User: The target is an Rrf2 family transcriptional regulator from Sporomusaceae.

Target sequence: MHFTQATDYAFRIVLHLAAKPPGTIVSGQEIAKQEQVPVQFLRKVMRFLNRAGLVRSHRGVEGGFVLNRQPEGISLLQVIEAMEGPVELSRCLVSADGCKIGCSRVCPVHEALQGVQATLLDSLHGIEFASLAARRREFQKNERQEGES

Starting minibinder: HLTPAERARLERERAAVKQAMDENVDRYHEVFREYRRTGSEALRREAEEIDRYMDELDRRKQAIGRILDAHDAQ

The two are predicted to dock like this:
């Protein structure tokens, strides 16, 4: 599985916002600078995140972006699907008729792949940006301690 | 200051832009998924055209929002 470059930037953007106090509006320029996201990708990513209801924009001189949900309510799966659409492991799983060899009614490989996909989606759904933000803070704490020696 | 009729027209246009954006996001995901699978240059160009059109929709949404916000702030 390989996520697009825009999805990788989306993870950075959502994590940046999730690490801020609730309701904090952050300028696009600050996000682009701090997370090293090119401006062209920032606009595209924010369009998809806004459409998915994960981020809200504010206009004006003090404008910017803010999470539209609490970080506990934002999962990795939601960000991936906002950027790429529904997650699918194979064409066999797209529809009951996706199997080219005509075994769609009773196929143990199809059944196994359905199970694997369900487990993958559950795992991605269970990873919330609140937890990722806490983990980022932990890494930053460890970097400071190592740099003090 | 907007009349009620002028405001209603802008609200309808904003809703239409939102609907067009929803449709084009779905189409963009379909086209881009097929581009990743095949490497087709024609599909890449189609995805870029949809992306450019979505930029136009974003600009129109923002323009309508500025008008409505300016009159609400009076």
């Amino acid at each position: 599985m390989h996520f697009t470059q825009a999805t990788d930037y989306a993870f950075r953007i959502v994590l940046h916002l999730a690490a801020k106090p609730p309701g904090t509006i952050v300028s696009g320029q600050e996000i682009a600078k701090q997370e090293q996201v090119p401006v062209q990708f920032l606009r595209k990513v924010m369009r998809f995140l806004n459409r998915a209801g994960l981020v809200r924009s504010h206009r004006g001189v003090e404008g910017g972006f803010v999470l539209n949900r609490q970080p506990e309510g934002i999962s990795l799966l939601q960000v991936i699907e906002a950027m790429e659409g529904p997650v699918e492991l194979s064409r066999c799983l797209v529809s009951a008729d996706g199997c080219k060899i005509g075994c769609s009614r009773v196929c143990p490989v199809h059944e196994a792949l359905q199970g694997v996909q369900a487990t993958l989606l559950d795992s991605l759904h269970g990873i919330e940006f609140a937890s990722l933000a806490a983990r980022r803070r932990e890494f930053q704490k460890n970097e400071r301690q190592e740099g003090e020696s | 200051h907007l009349t009620p009729a002028e405001r209603a027209r802008l609200e309808r246009e904003r809703a239409a832009v939102k609907q067009a954006m929803d449709e084009n996001v779905d189409r963009y995901h379909e086209v881009f998924r097929e581009y990743r699978r095949t490497g087709s240059e024609a599909l890449r160009r189609e995805a870029e055209e949809i992306d450019r059109y979505m930029d136009e929709l974003d600009r129109r949404k923002q323009a309508i929002g500025r008008i409505l916000d300016a009159h609400d702030a009076q």

Reply: All structures and binding outcomes here are computed predictions, not measurements.

User: A colleague asks how the binder variant H29W/D58H compares with the starting design, our reference. Your opinion?

Reply: It is predicted to bind far more poorly. In the reference, His29 on binder helix 1 nestles against target Phe48, Met83, Glu84 and Gly85 and hydrogen-bonds to the Met83 backbone. Asp58 on helix 2 pairs with target Arg47. The variant has no reliable pose, and either mutation could be responsible.

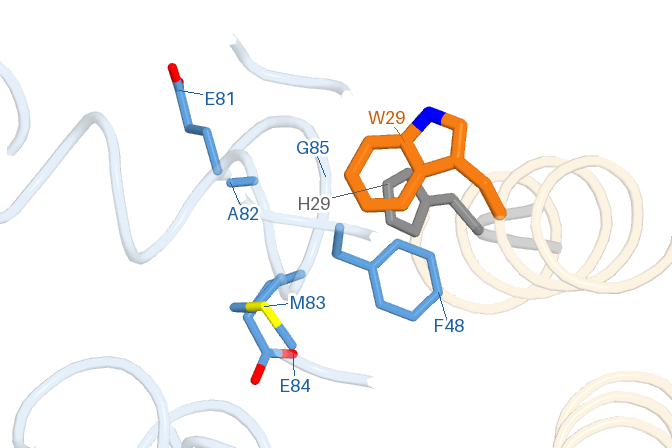
H29W is shown with the old side chain gray, the new one orange, and target residues including Phe48 and Met83 blue. Dashes in these pictures mark polar contacts in a single prediction; the text goes by what most predictions agree on, which may be fewer bonds.

User: D55Q: good idea or bad idea?

Reply: Bad idea; predicted binding drops. Binder Asp55 forms a salt bridge with target Arg47. Glutamine's placement is uncertain, but losing the negative charge probably matters.

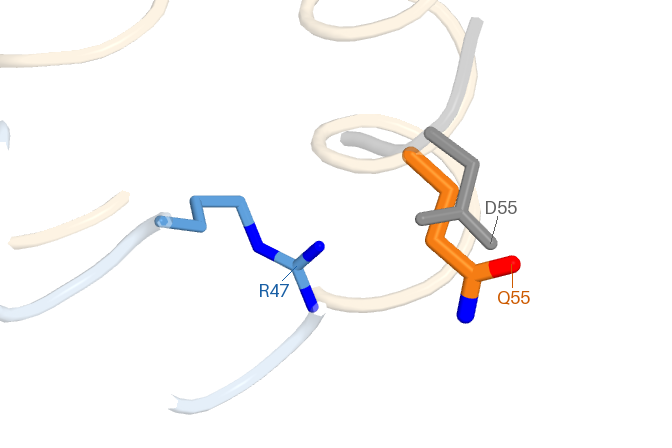
D55Q is shown with target Arg47.

User: Were the binder to carry H29N/D58G, how would it fare?

Reply: Far worse than the reference, by prediction, with no settled pose. Asparagine may not reproduce histidine's fit against target Phe48 and Met83, while glycine cannot pair with target Arg47 and tends to loosen helices.

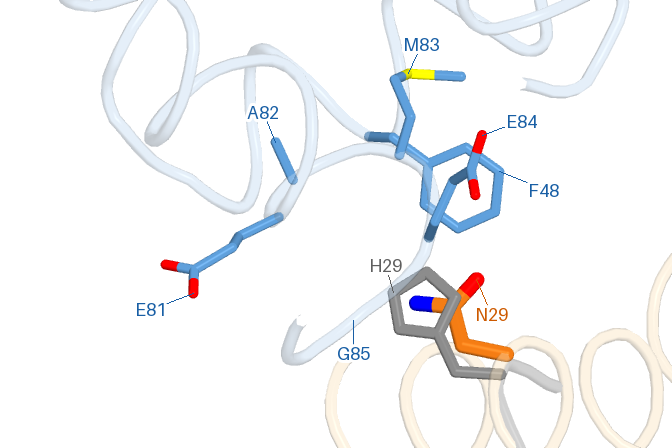
H29N is overlaid on the reference pose near target Phe48 and Met83.

User: Quick check on M54W: gain, loss, or wash?

Reply: A predicted loss. Binder Met54 rests against target Arg47. A rigid indole may fit there less easily than flexible methionine, though the variant's pose is too uncertain to tell.

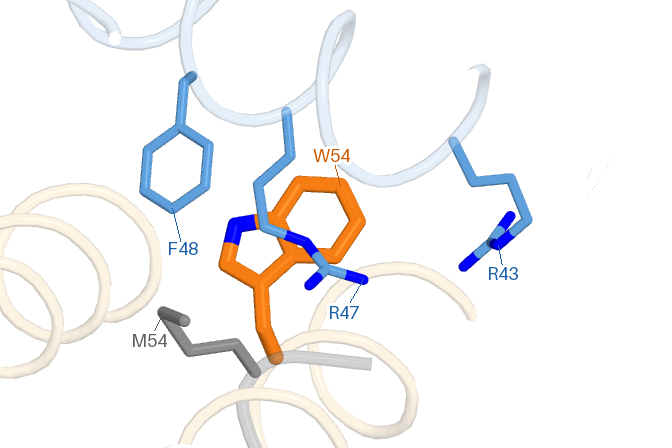
M54W is shown with target Arg43, Arg47 and Phe48.

User: Is R36P an upgrade?

Reply: No, it's a large predicted downgrade, without a dependable pose. Binder Arg36 forms a salt bridge with target Glu84. Proline removes that charge and probably distorts helix 1, since it lacks a backbone NH.

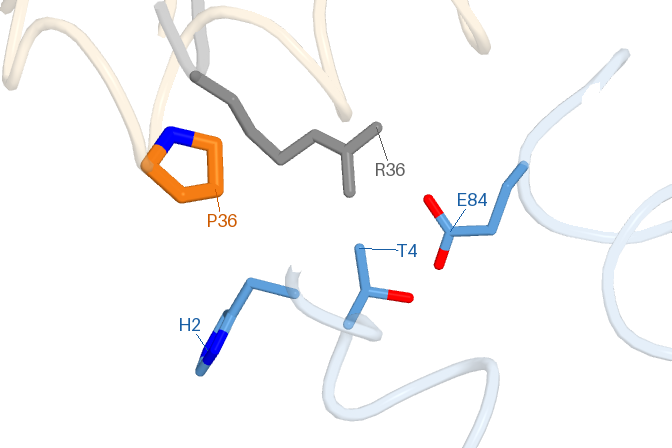
R36P is shown with target His2, Thr4 and Glu84.

User: Rate Q19R/D22L/M54V: helps, hurts, or neutral?

Reply: It hurts predicted binding badly. Binder Gln19 has no steady partner, but Asp22 pairs with target Arg51 and Met54 touches target Arg47. Leucine removes an acid, arginine adds positive charge, and valine is short and poorly suited to helices. No clear pose emerges, and the effects cannot be separated.

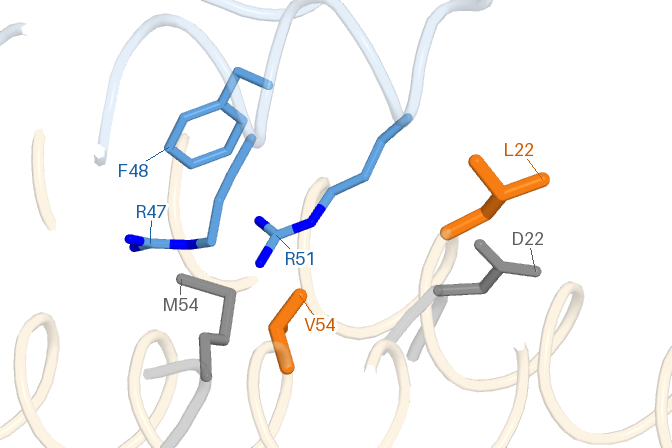
M54V and D22L are shown with target Arg47, Phe48 and Arg51.

User: My colleague wonders whether Y28A/H29F/F32W binds better or worse than the reference.

Reply: Far worse, the prediction says, with no trustworthy pose. Binder Tyr28 hydrogen-bonds to target Lys44 and leans on target Phe48, while binder Phe32 touches target Thr4. Alanine removes the tyrosine ring, phenylalanine lacks histidine's polar nitrogens, and tryptophan adds bulk. Any of these could contribute.

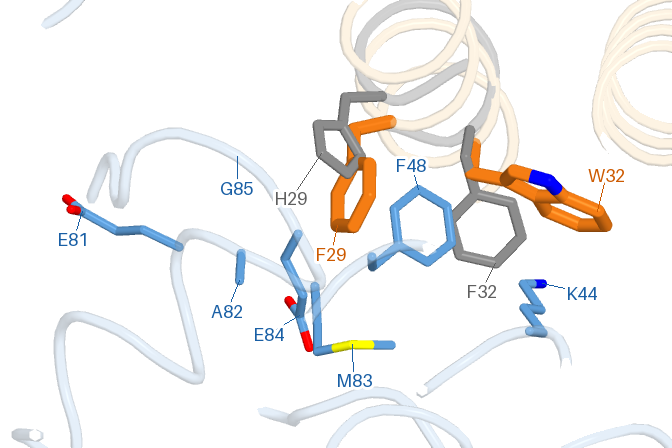
H29F and F32W are overlaid on the reference pose near target Lys44, Phe48 and Met83.

User: M21E/V25I/R36K: good idea or bad?

Reply: Good idea; predicted affinity rises, and this becomes the reference. Binder Glu21 lies against target Arg47 as methionine did, now with a complementary charge. Ile25 keeps valine's contacts with target Phe48 and Arg51 and also reaches Arg47. Lys36 only grazes target Glu84, Pro86 and Arg91, giving up the old salt bridge.

The pose shifts too. Binder Lys18 gains a hydrogen bond to target Asn50, and binder Arg37 a backbone hydrogen bond with target Arg91. Binder Asp22 now touches target Arg51 without a salt bridge, and binder Met54 leaves target Arg47. No single mutation can take the credit.

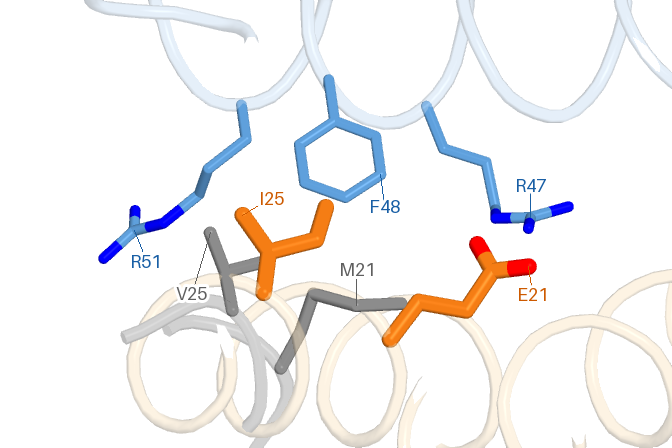
V25I and M21E are shown with target Arg47, Phe48 and Arg51.

User: How would R14Y/H29E fare against this reference?

Reply: It is expected to fare far worse. Binder Tyr14 rests on target Arg59, replacing a like-charge encounter. Glu29, however, loses histidine's packing against target Phe48, Glu84 and Gly85 and its hydrogen bond, which in this reference goes to the Ala82 backbone. The backbone bond with target Arg91 also disappears. Losing His29 seems the likelier cause.

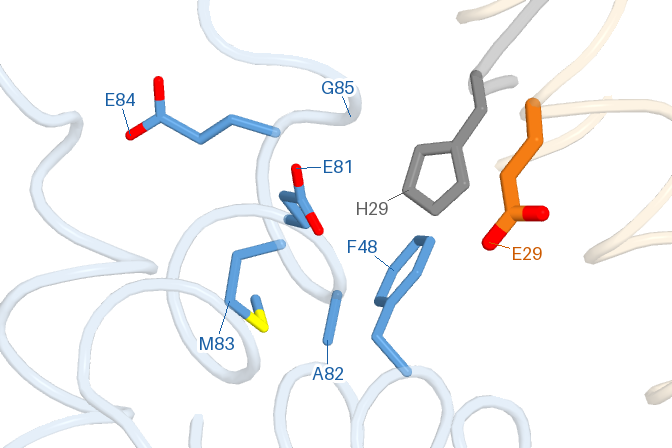
H29E is shown with target Phe48, Ala82, Glu84 and Gly85.

User: M54W on this reference: gain, loss, or wash?

Reply: A computed loss again. Binder Met54 here touches target Phe48, whereas tryptophan spreads over target Arg43, Lys44 and Arg47. Target Arg47 gains a salt bridge with binder Asp22, but loses the one with Asp55 and sits near binder Lys61, a like charge. Binder Lys18 also releases target Asn50. The bulk apparently disturbs the surrounding polar contacts.

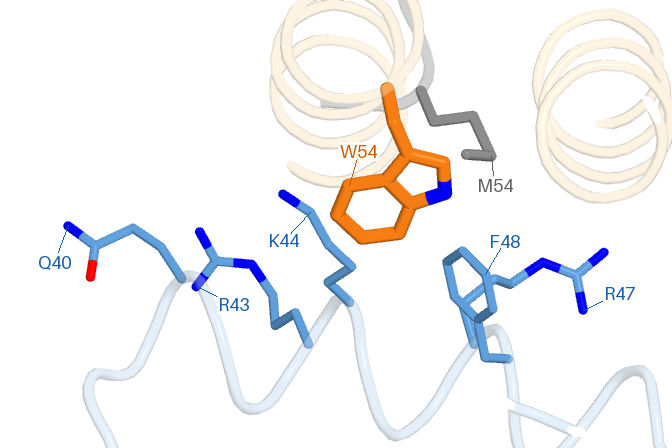
M54W is shown with target Arg43, Lys44, Arg47 and Phe48.

User: Is E21M/H29E an upgrade?

Reply: No, a steep predicted downgrade, with no convincing pose. Methionine returns to the position facing target Arg47, and glutamate replaces the ring against target Phe48. Since the starting binder docks with Met21, His29 is probably the greater loss.

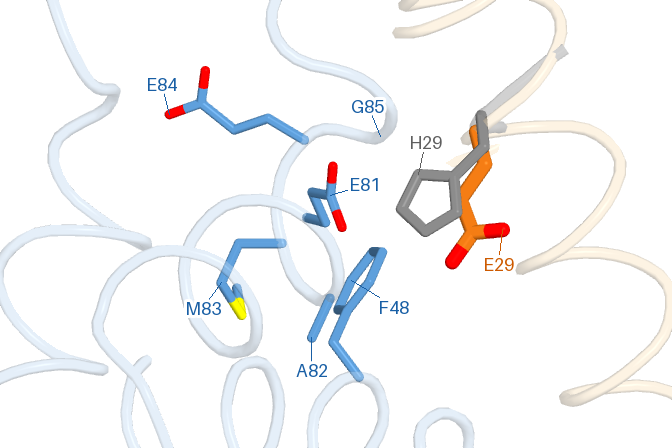
H29E is overlaid on the reference pose near target Phe48 and Ala82.

User: Rate I25L/R37E: helps, hurts, or neutral?

Reply: It hurts modelled binding severely, leaving the pose unresolved. Leucine reshapes the side chain fitted among target Arg47, Phe48 and Arg51. Glutamate reverses the charge of binder Arg37, which contacts target Arg91 and Val94. Either could matter.

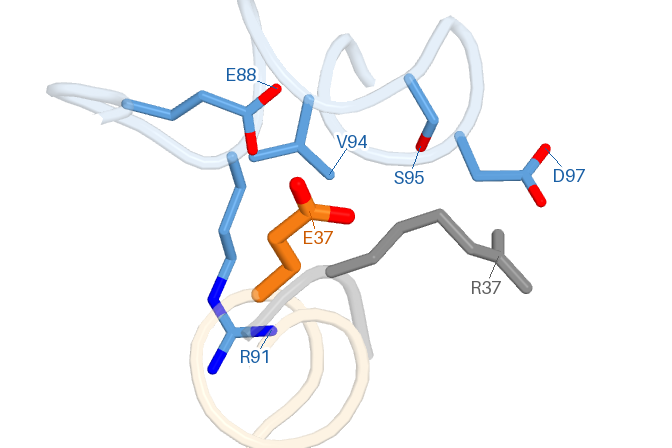
R37E is overlaid on the reference pose near target Arg91 and Val94.

User: What should my colleague expect from D26P/R33L/K61Q?

Reply: Far weaker predicted binding, with no reliable pose. Binder Asp26 pairs with target Arg51 and binder Arg33 with target Glu88, while binder Lys61 has no steady partner. Neither salt bridge can survive these mutations, and proline may also kink helix 1.

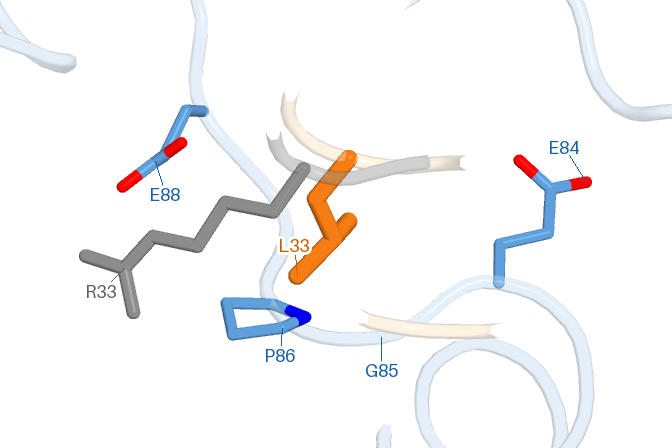
R33L is overlaid on the reference pose near target Pro86 and Glu88.

User: R37E alone: good idea or bad?

Reply: Bad idea; predicted binding drops. Binder Glu37 gains a salt bridge with target Arg91, but gives up the backbone hydrogen bond there and the contact with target Val94. Binder Gln62 also stops packing against target Arg43. The new charge pair apparently doesn't repay those losses.

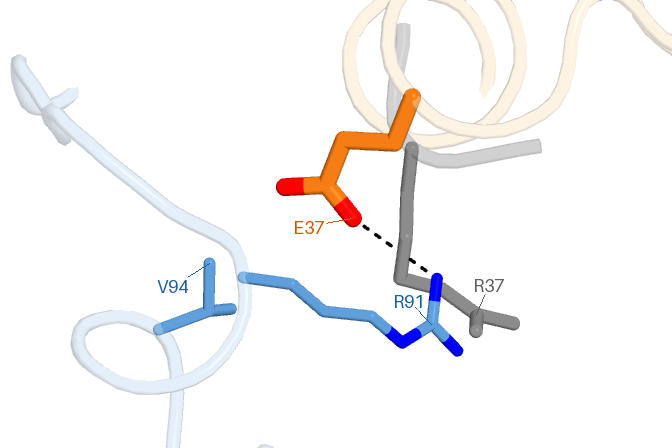
R37E is shown with target Arg91 and Val94, the old binder overlaid on the new pose.

User: Were the binder to carry D22Y/Q62L, how would it fare?

Reply: Worse than the reference, by prediction. Binder Tyr22 stays against target Arg51 and hydrogen-bonds to target Asn50, which loses its bond to binder Lys18. Leu62 gives up glutamine's hydrogen bond and packing with target Arg43. Binder Met54 regains target Arg47, but seemingly that doesn't compensate.

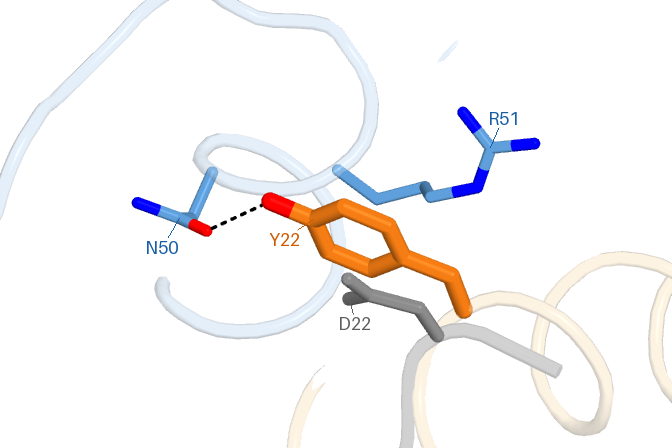
D22Y is shown with target Asn50 and Arg51.

User: Quick check on R7Y: gain, loss, or wash?

Reply: A large predicted gain, making this the reference. Binder Arg7 has no steady target contact, and tyrosine only brushes Arg59 in a target loop. Replacing a positive charge with an aromatic ring near that arginine may help, but so light a contact doesn't explain the size of the gain.

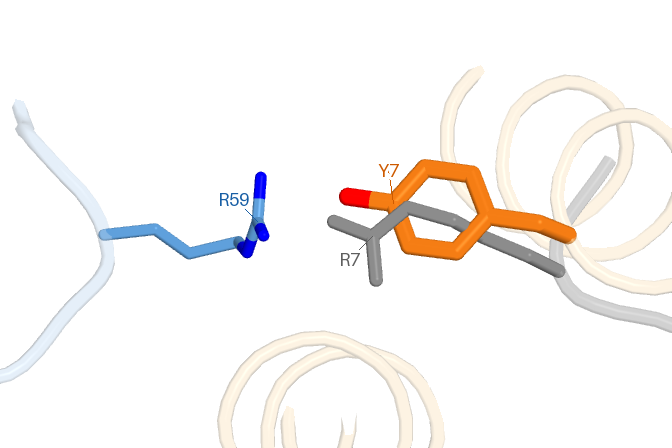
R7Y is shown with target Arg59.

User: Is R37P/D51W/D58Y an upgrade?

Reply: No, a large predicted downgrade. Binder Pro37 loses target Val94. Trp51 trades a salt bridge with target Lys44 for packing against Ala6, Phe41, Lys44 and Phe48, and Tyr58 touches target Arg43 without aspartate's bridge. Binder Glu21 and Asp22 gain salt bridges, but Lys18, Met54 and Asp55 lose contacts. Extra aromatic packing apparently cannot offset the lost acids, the proline, or both.

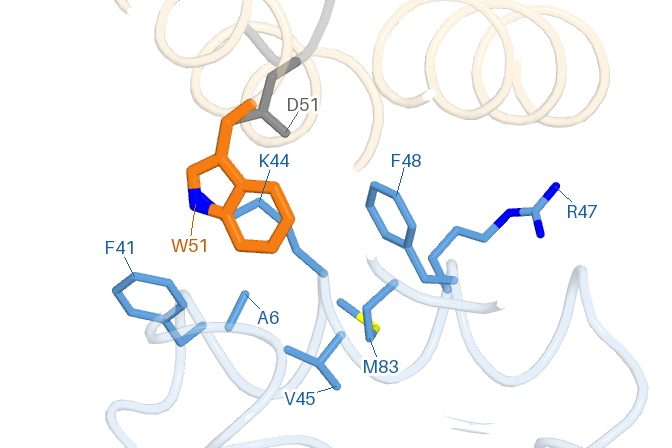
D51W is shown with target Ala6, Phe41, Lys44 and Phe48.

User: Rate I25V/F32R: helps, hurts, or neutral?

Reply: It helps predicted binding and becomes the reference. Binder Val25 keeps isoleucine's contacts with target Arg47, Phe48 and Arg51. Arg32, like the phenylalanine it replaces, only skims target Glu84, and binder Met54 regains target Arg47. A positive charge near that glutamate may be favorable, but the contacts change little and neither mutation is isolated.

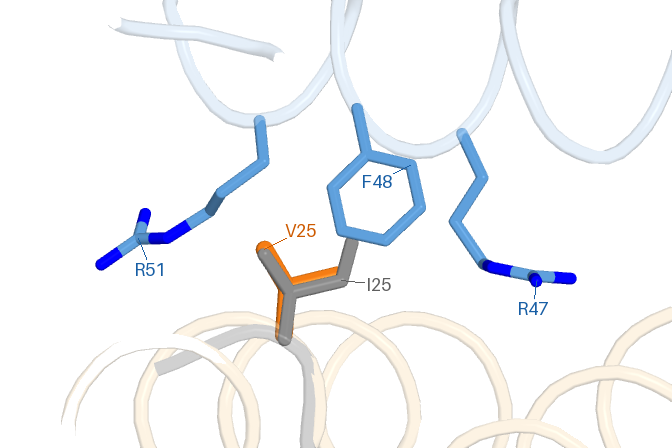
I25V is shown with target Arg47, Phe48 and Arg51.

User: Which design is best overall?

Reply: This last reference, predicted to bind far better than the start. It carries R7Y/M21E/F32R/R36K, with position 25 back at valine.

Final sequence: HLTPAEYARLERERAAVKQAEDENVDRYHEVRREYKRTGSEALRREAEEIDRYMDELDRRKQAIGRILDAHDAQ

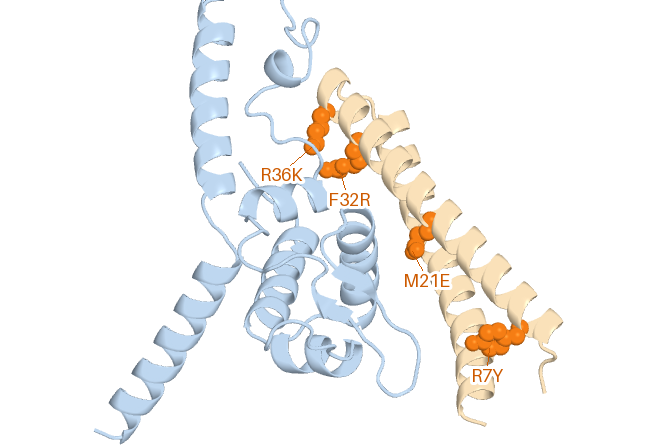
The final complex is shown with the target pale blue, the binder pale orange, and side chains that differ from the start as orange spheres.

User: What does this target want from a binder?

Reply: The predictions favor acids facing the target's basic helical surface. In the final design, binder Asp51 and Asp55 pair with target Lys44 and Arg47, binder Asp58 with target Arg43, and binder Asp26 with target Arg51. Binder Glu21 and Asp22 rest against target Arg47 and Arg51, respectively.

Around target Phe48, they favor a binder with valine or isoleucine at 25, Tyr28, and His29, whose ring both packs and hydrogen-bonds to the target backbone. Every variant replacing His29 fares far worse, though each carries other mutations too. Nearby, binder position 54 prefers methionine to tryptophan.

At the edges, they favor binder Tyr7, which in the final design hydrogen-bonds to target Arg59 while binder Asp69 and Asp72 form salt bridges with it. Binder Lys18 bonds to target Asn50, and basic binder residues at 32, 33, 36 and 37 face the target stretch from Glu84 to Val94.

They disfavor variants that put proline in helix 1, remove the interface aspartates of helix 2, or reverse the charge at binder position 37, even when new contacts appear in exchange.